# Side-chain replacements in a minibinder against a DsrE/DsrF-like protein

The target was a bacterial DsrE/DsrF-like family protein.

Target sequence: MNDARTVILHASQNPHDVTRAVNSARHLHAAHPELDVRVIVNGSALDGLLASGAPSAPDGVRVQACAVGLGKRGADADALPRGVETVPGAITTIVEAELAGAVYVRI

Starting binder sequence: SKELEKLSDLELMKSFMKFLRENQDGVNEENPEMQAFYDVSEKRLLKGLKSEKEKKEFLKAVREGGFIEMYVYFARYVKANQ

The predicted pose of the binder on its target:
């Protein structure tokens, strides 16, 4: 478990990137249940989590929104879909994960 | 900045990570300290990449994905050259 490789799927530029990232994460987890799959959302992509019809976090996938970006939009965790968490800052989280050996994929 | 240019690659990455942890609200393209870290790191990365293929892939990633891509590539570069 603690030896599981982390894969970051990063959605930042467009609201539609969130749906693509969550779908990719679900597929990746289903094919490779041993991977620690994290979708990290910041920037303009946050609007895709705050919009009507935004995807919930799939079982076995961590979907994480940048708290800084939510604050800039006047939102907080209460506005997020079911199962979506926050991280203090997306860039810090991604760079720390990369230094720790995560695989980074830009969506 | 002259002070950042004196740091080793590892020291620069550690200093950048300290800055990020201390200033999460100030982490943006308009922050002068972010710009200084970016400029020094990018210059080192471009100088240190061994092949034209790697340089082109890096530049394409930054063009398409923004400044976070530079730091992802720099983190990989630092790890590879320890």
């Amino acid at each position: 478990m603690n030896d599981a490789r982390t894969v970051i799927l990063h959605a930042s530029q467009n609201p539609h990137d969130v749906t693509r990232a969550v779908n990719s994460a679900r597929h990746l987890h289903a094919a490779h249940p041993e991977l620690d799959v994290r979708v990290i959302v910041n920037g303009s992509a946050l609007d895709g989590l705050l919009a009507s019809g935004a995807p919930s976090a799939p079982d076995g996938v961590r979907v994480q929104a940048c708290a800084v970006g939510l604050g800039k939009r006047g939102a907080d965790a209460d506005a997020l879909p079911r199962g979506v968490e926050t991280v203090p800052g997306a860039i810090t989280t991604i760079v720390e994960a990369e230094l720790a050996g995560a695989v980074y994929v830009r969506i | 900045s002259k002070e950042l240019e004196k740091l080793s690659d590892l020291e620069l990455m550690k200093s950048f990570m300290k800055f990020l942890r201390e200033n999460q609200d100030g982490v943006n393209e308009e922050n002068p300290e972010m710009q200084a870290f970016y400029d020094v790191s990018e210059k080192r990365l471009l100088k240190g990449l061994k092949s034209e293929k790697e340089k082109k892939e890096f530049l394409k990633a930054v063009r398409e994905g923004g400044f976070i891509e530079m730091y992802v590539y720099f983190a990989r570069y630092v790890k590879a050259n320890q």

All structures and binding outcomes described here were computed, and none was measured.

## p.Arg76Phe

The replacement p.Arg76Phe gave a large predicted loss against the starting design. Arg76, in binder helix 5, had lain against target Glu98 and formed a salt bridge with it. Phenylalanine cannot pair with a carboxylate, which may explain why the variant could not be placed reliably.

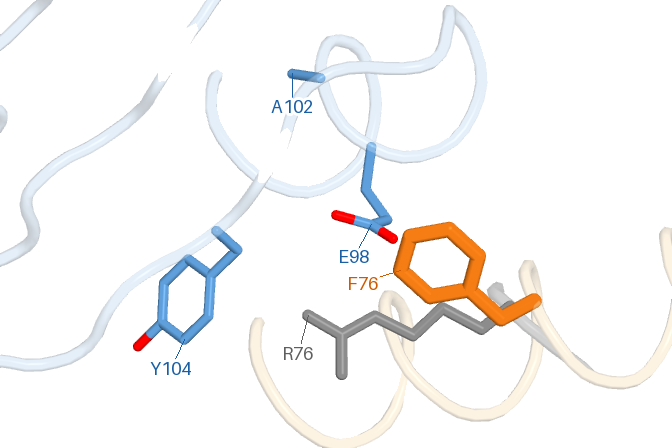
p.Arg76Phe overlaid on the earlier pose, with the old side chain gray, the new one orange, and target Glu98, Ala102 and Tyr104 blue. Each close-up shows one of several predicted models, with close polar atoms joined by dashes; the text goes by what most predictions agree on, which may be fewer bonds.

## p.Gln24Ile

With p.Gln24Ile, predicted binding was essentially unchanged, and the starting design was retained. Isoleucine in this binder loop preserved the contact with target Pro88 but gave up glutamine's hydrogen bond to the target Gly89 backbone, suggesting that this bond contributed little.

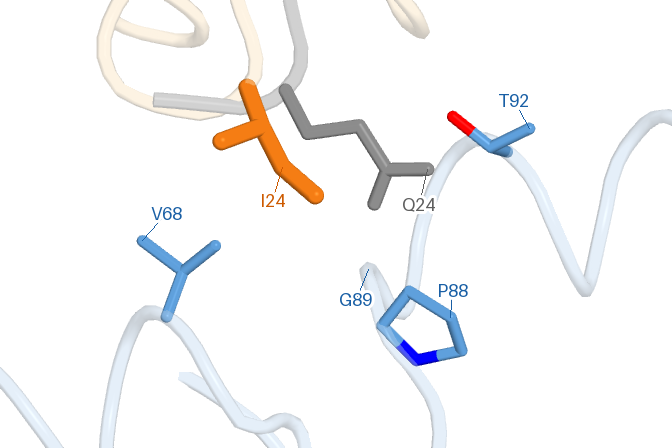
p.Gln24Ile beside target Val68, Pro88, Gly89 and Thr92.

## p.Phe67Lys

The p.Phe67Lys design outperformed the starting design in silico and became the best design so far. Phe67, in binder helix 5, had rested against target Ile91, whereas lysine found no lasting partner. Losing a hydrophobic contact does not explain a gain, although lysine may have better suited a partly exposed position.

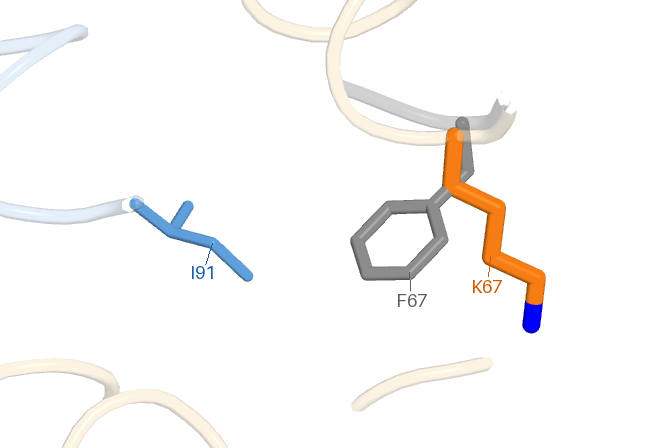
p.Phe67Lys with target Ile91.

## p.Asp25Asn

Added to the Lys67 design, p.Asp25Asn was neutral in the calculation and was not kept. In that background, binder loop residue Asp25 had contacted target Gly89 and Ile91 and hydrogen-bonded to target Thr92 and the backbone from Ala90 to Thr92. Asparagine maintained none of this, so the contacts left the unchanged outcome unexplained.

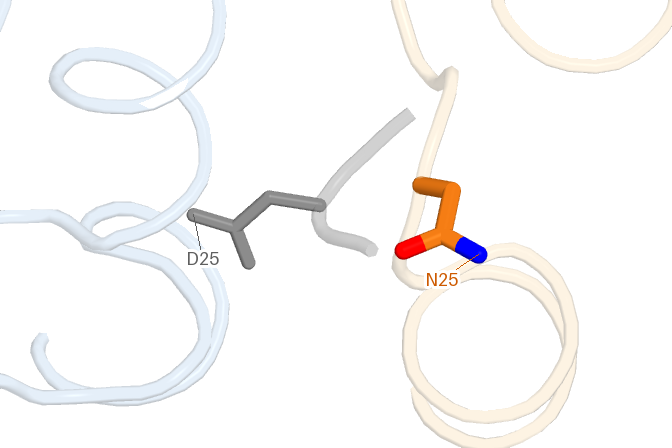
p.Asp25Asn, with the old binder overlaid on the new pose and no target residue near enough to draw.

## p.Asp25Asn and p.Arg76His

The calculation strongly disfavored p.Asp25Asn combined with p.Arg76His. Binder Asn25 again lacked a stable partner, while His76 hydrogen-bonded to target Glu98 and touched target Tyr104 in place of arginine's salt bridge. The binder shifted, gaining some contacts but losing those from its Glu64 to target Gln13 and Arg106. Because Asn25 alone had been neutral, the loss probably came from histidine or from the combination.

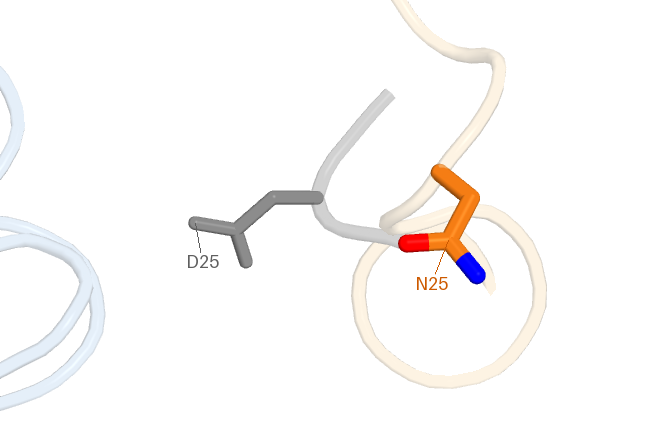
p.Asp25Asn in the paired design, with the old binder overlaid on the new pose and no target residue within drawing range.

## p.Gly65Glu and p.Ile68Leu

Together, p.Gly65Glu and p.Ile68Leu produced a large predicted loss. Binder Gly65 had grazed target Gln13 and Arg106, and binder Ile68 had nestled against target His10, Ile91 and Ile94. No dependable complex emerged, so crowding at position 65 could not be distinguished from a poor fit of leucine.

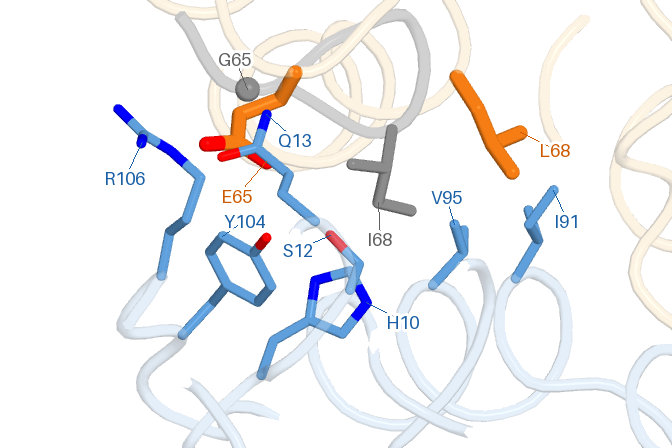
p.Ile68Leu and p.Gly65Glu overlaid on the earlier pose, with target His10, Ser12, Gln13, Ile91, Val95, Tyr104 and Arg106.

## p.Arg76Gly

The p.Arg76Gly design greatly underperformed the best design so far in silico. Its placement was uncertain, and it lacked the side chain that had paired with target Glu98. Glycine can also destabilize a helix, but the missing positive charge was what it shared with phenylalanine and the largely neutral histidine.

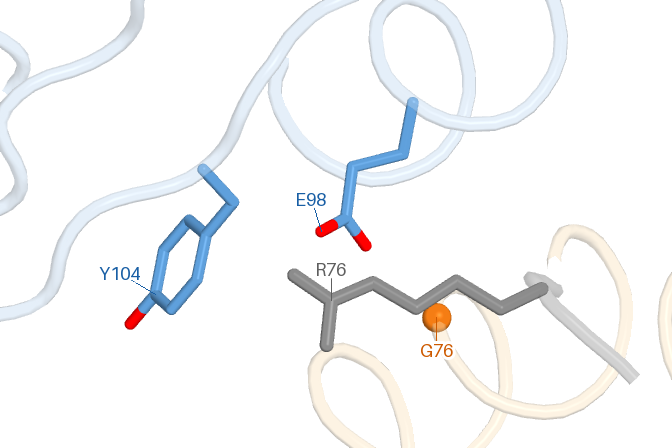
p.Arg76Gly near target Glu98 and Tyr104.

## p.Ile68Thr

Neither a predicted gain nor a loss followed p.Ile68Thr, and isoleucine was retained. Threonine still met target His10 and Ile94 and exchanged target Ile91 for Tyr104, while binder Glu69 gained packing against target Arg106. Threonine is β-branched like isoleucine, which may have preserved enough of the fit despite its polarity.

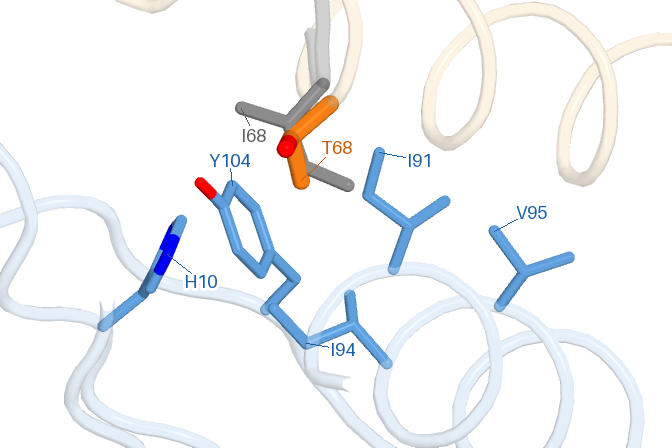
p.Ile68Thr among target His10, Ile91, Ile94, Val95 and Tyr104.

## p.Gly65Tyr

The replacement p.Gly65Tyr was disfavored by the calculation. Where glycine in binder helix 4 had scarcely reached the target, tyrosine leaned on target Gln13 and hydrogen-bonded to it. However, binder Glu64 lost its backbone hydrogen bond to that glutamine and its salt bridge with target Arg106, and binder Met13 left target Leu99. Accommodating the ring apparently cost more than the new contacts returned.

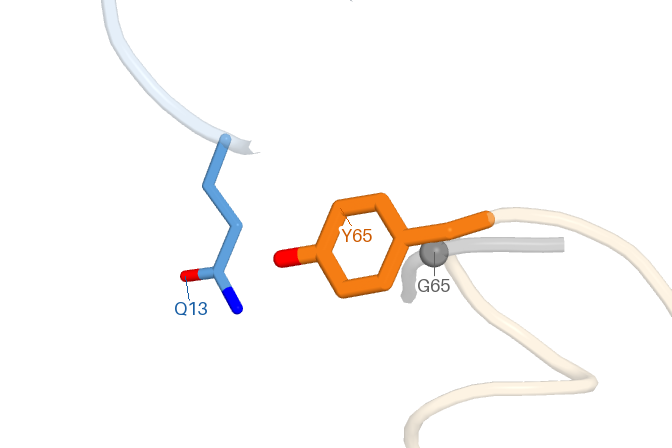
p.Gly65Tyr with target Gln13, the old binder overlaid on the new pose.

## p.Leu20Glu and p.Arg21Tyr

A large predicted loss followed p.Leu20Glu with p.Arg21Tyr. In binder helix 2, Leu20 had lightly contacted target Ile91 and Thr92, and Arg21 had formed a salt bridge with target Glu96. The variant had no well-defined binding mode. A new charge beside a hydrophobic surface, the missing ion pair, or both could have been responsible.

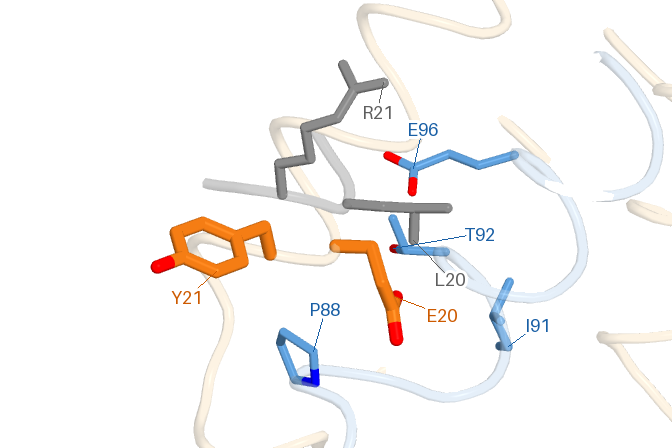
p.Leu20Glu and p.Arg21Tyr with target Pro88, Ile91, Thr92 and Glu96.

## p.Asp25Ser and p.Ala75Trp

The design carrying p.Asp25Ser and p.Ala75Trp was strongly disfavored by the calculation and yielded no trustworthy complex. Binder Asp25 had bonded to the target backbone from Ala90 to Thr92, and binder Ala75 had sat against target Glu98 and Leu99. The earlier tolerance of Asn25 made tryptophan's bulk the likelier cause, although neither replacement was tested alone.

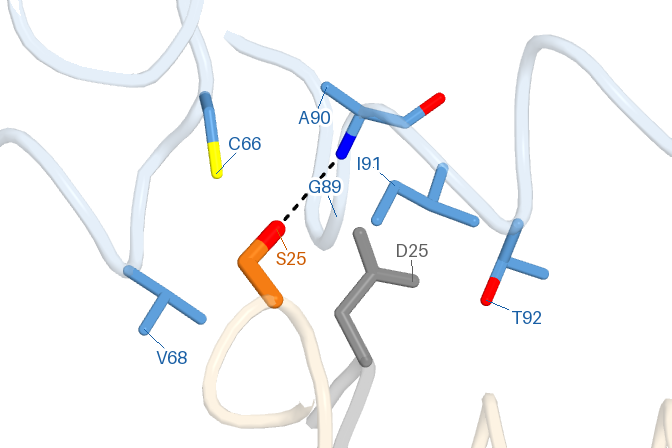
p.Asp25Ser with target Cys66, Val68, Gly89, Ala90, Ile91 and Thr92.

## p.Ala61Trp and p.Glu69Trp

Combining p.Ala61Trp with p.Glu69Trp caused a large predicted loss. Binder position 61 only brushed target Arg106 before and after, while Trp69 lay against target Gln13 and Arg106 in place of glutamate's salt bridge. Binder Glu64 also lost its salt bridge with that arginine, and binder Met13 and Ile68 parted from target Leu99 and Ile94, respectively. Aromatic bulk seemed a poor substitute for polar pairing here, though the two effects were not separated.

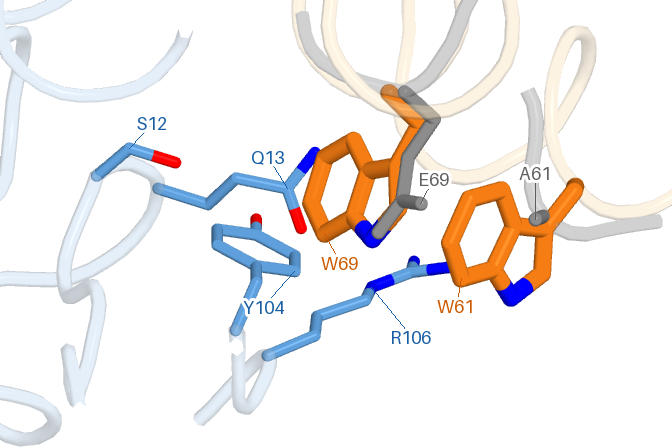
p.Glu69Trp and p.Ala61Trp beside target Ser12, Gln13, Tyr104 and Arg106.

## p.Ala75Val

On its own, p.Ala75Val underperformed by a wide margin in silico. Alanine had fitted against target Glu98 and Leu99, but with valine the binder could not be positioned with confidence. The site probably had little spare room, consistent with the Trp75 design.

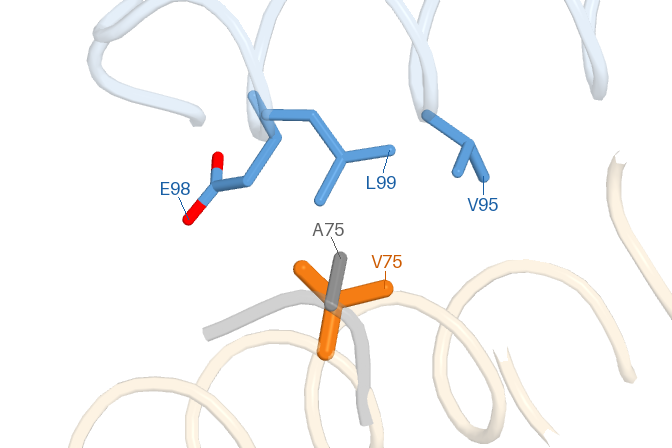
p.Ala75Val facing target Val95, Glu98 and Leu99.

## p.Gln24Glu and p.Glu69Gln

Together, p.Gln24Glu and p.Glu69Gln produced a large predicted gain, and both joined Lys67 in the best design so far. Binder Gln24 had only skimmed target Val68. Glu24 settled against target Val68, Gly89, Ile91 and Thr92 and hydrogen-bonded to Thr92 and the backbone from Ala90 to Thr92, while its own backbone bonded to target Asn42. The Ala90 stretch begins a helix, where free amide groups typically suit a carboxylate.

Binder position 69 traded its salt bridge with target Arg106 for a hydrogen bond to target Glu98, which glutamate would tend to repel, and contact with target Tyr104. The pose shifted, bringing binder Asp25 to target Gly43, Gly69 and Lys72, and separating binder Met13 from target Leu99 and binder Met17 and Arg21 from target Glu96. Neither replacement could be credited alone.

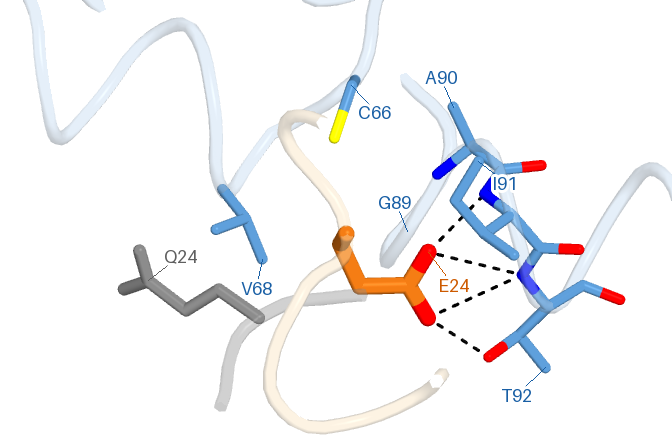
p.Gln24Glu with target Cys66, Val68, Gly89, Ala90, Ile91 and Thr92, the old binder overlaid on the new pose.

## p.Arg76Lys

In this new background, p.Arg76Lys left predicted binding about level and was not adopted. Binder Arg76 had by now been hydrogen-bonding to the target Glu98 backbone, whereas lysine rested on target Leu99. A long, positively charged side chain may have sufficed, although the other replacements here had been tested before the pose changed.

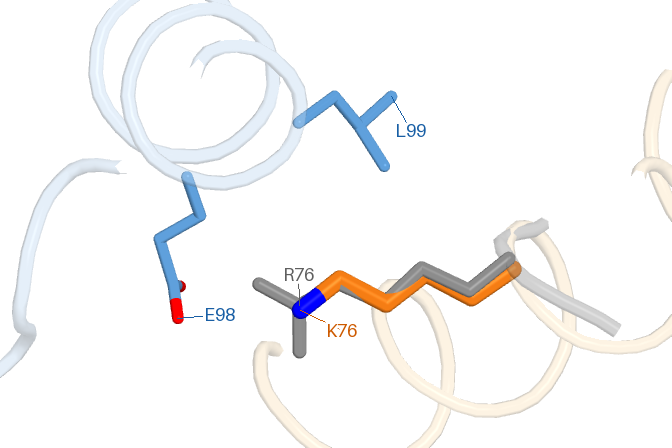
p.Arg76Lys beside target Glu98 and Leu99.

## p.Arg21Lys and p.Glu33Leu

The pair p.Arg21Lys and p.Glu33Leu was heavily disfavored by the calculation. Binder Lys21 formed a salt bridge with target Glu96, where arginine had merely grazed target Thr92. Position 33, in binder helix 3, made no persistent target contact in either form. Binder Glu64 lost its backbone hydrogen bond to target Arg106, but the contacts did not readily account for so large a loss.

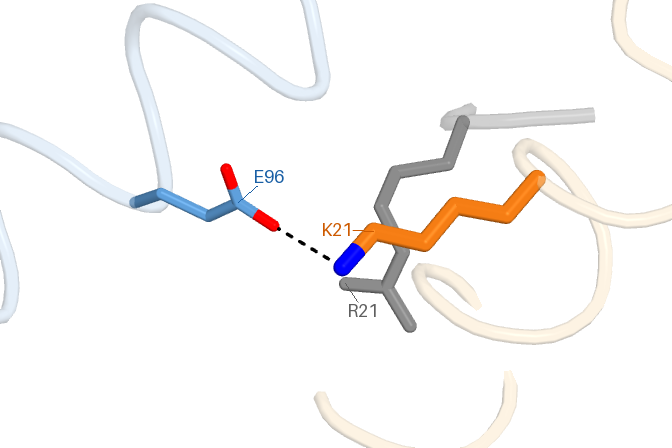
p.Arg21Lys with target Glu96, the old binder overlaid on the new pose.

## p.Gly26Ser and p.Ala75Phe

With p.Gly26Ser and p.Ala75Phe, the design greatly underperformed in silico. Binder position 26 lost its faint contact with target Asn42, while Phe75 kept target Leu99 and added Val95. Binder Met17, Glu64 and Tyr71 lost contacts with target Thr92, Arg106 and Val95, respectively. The ring may have wedged the surfaces apart, though an effect of serine on the loop could not be excluded.

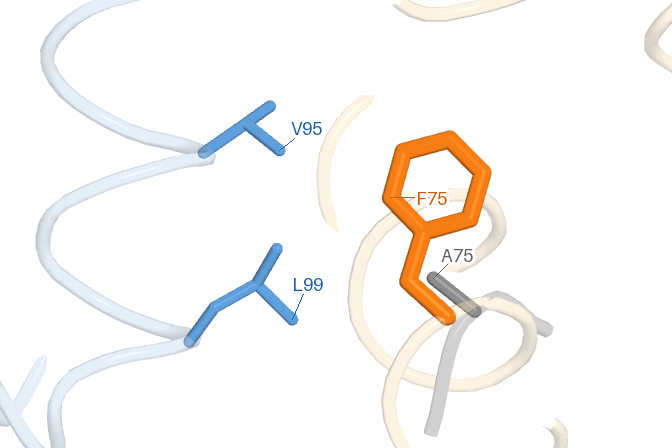
p.Ala75Phe with target Val95 and Leu99.

## Final design: p.Gln24Glu, p.Phe67Lys and p.Glu69Gln

The best design overall carried these three replacements and showed a large predicted gain over the start, with a confidently modelled interface.

Final binder sequence: SKELEKLSDLELMKSFMKFLRENEDGVNEENPEMQAFYDVSEKRLLKGLKSEKEKKEFLKAVREGGKIQMYVYFARYVKANQ

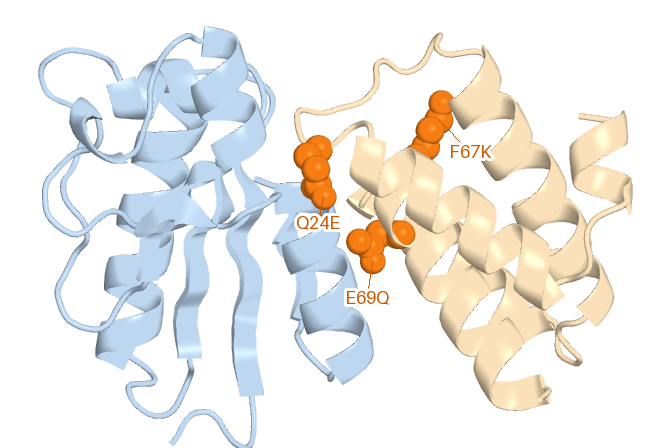
The final complex, with the target pale blue, the binder pale orange, and p.Gln24Glu, p.Phe67Lys and p.Glu69Gln as orange spheres.

The predictions favored binder Glu24 at the start of the target's Ala90 helix together with neutral Gln69 beside target Glu98 and Tyr104, and they preferred lysine to phenylalanine at binder position 67. Further polar contacts linked binder Asp25 to target Arg73 and the binder Glu64 backbone to target Arg106. Binder Met17, Leu20, Ile68, Tyr71 and Val72 covered the largely hydrophobic target face of Ile91, Thr92, Ile94 and Val95, with threonine tolerated at position 68 in an earlier pose.

The calculation also favored a small alanine at binder position 75, against target Leu99, and arginine or lysine at 76. It disfavored designs with larger residues at binder positions 65 or 75, those lacking the positive charge at 76, and the pairs Glu20 with Tyr21, Trp61 with Trp69, and Lys21 with Leu33.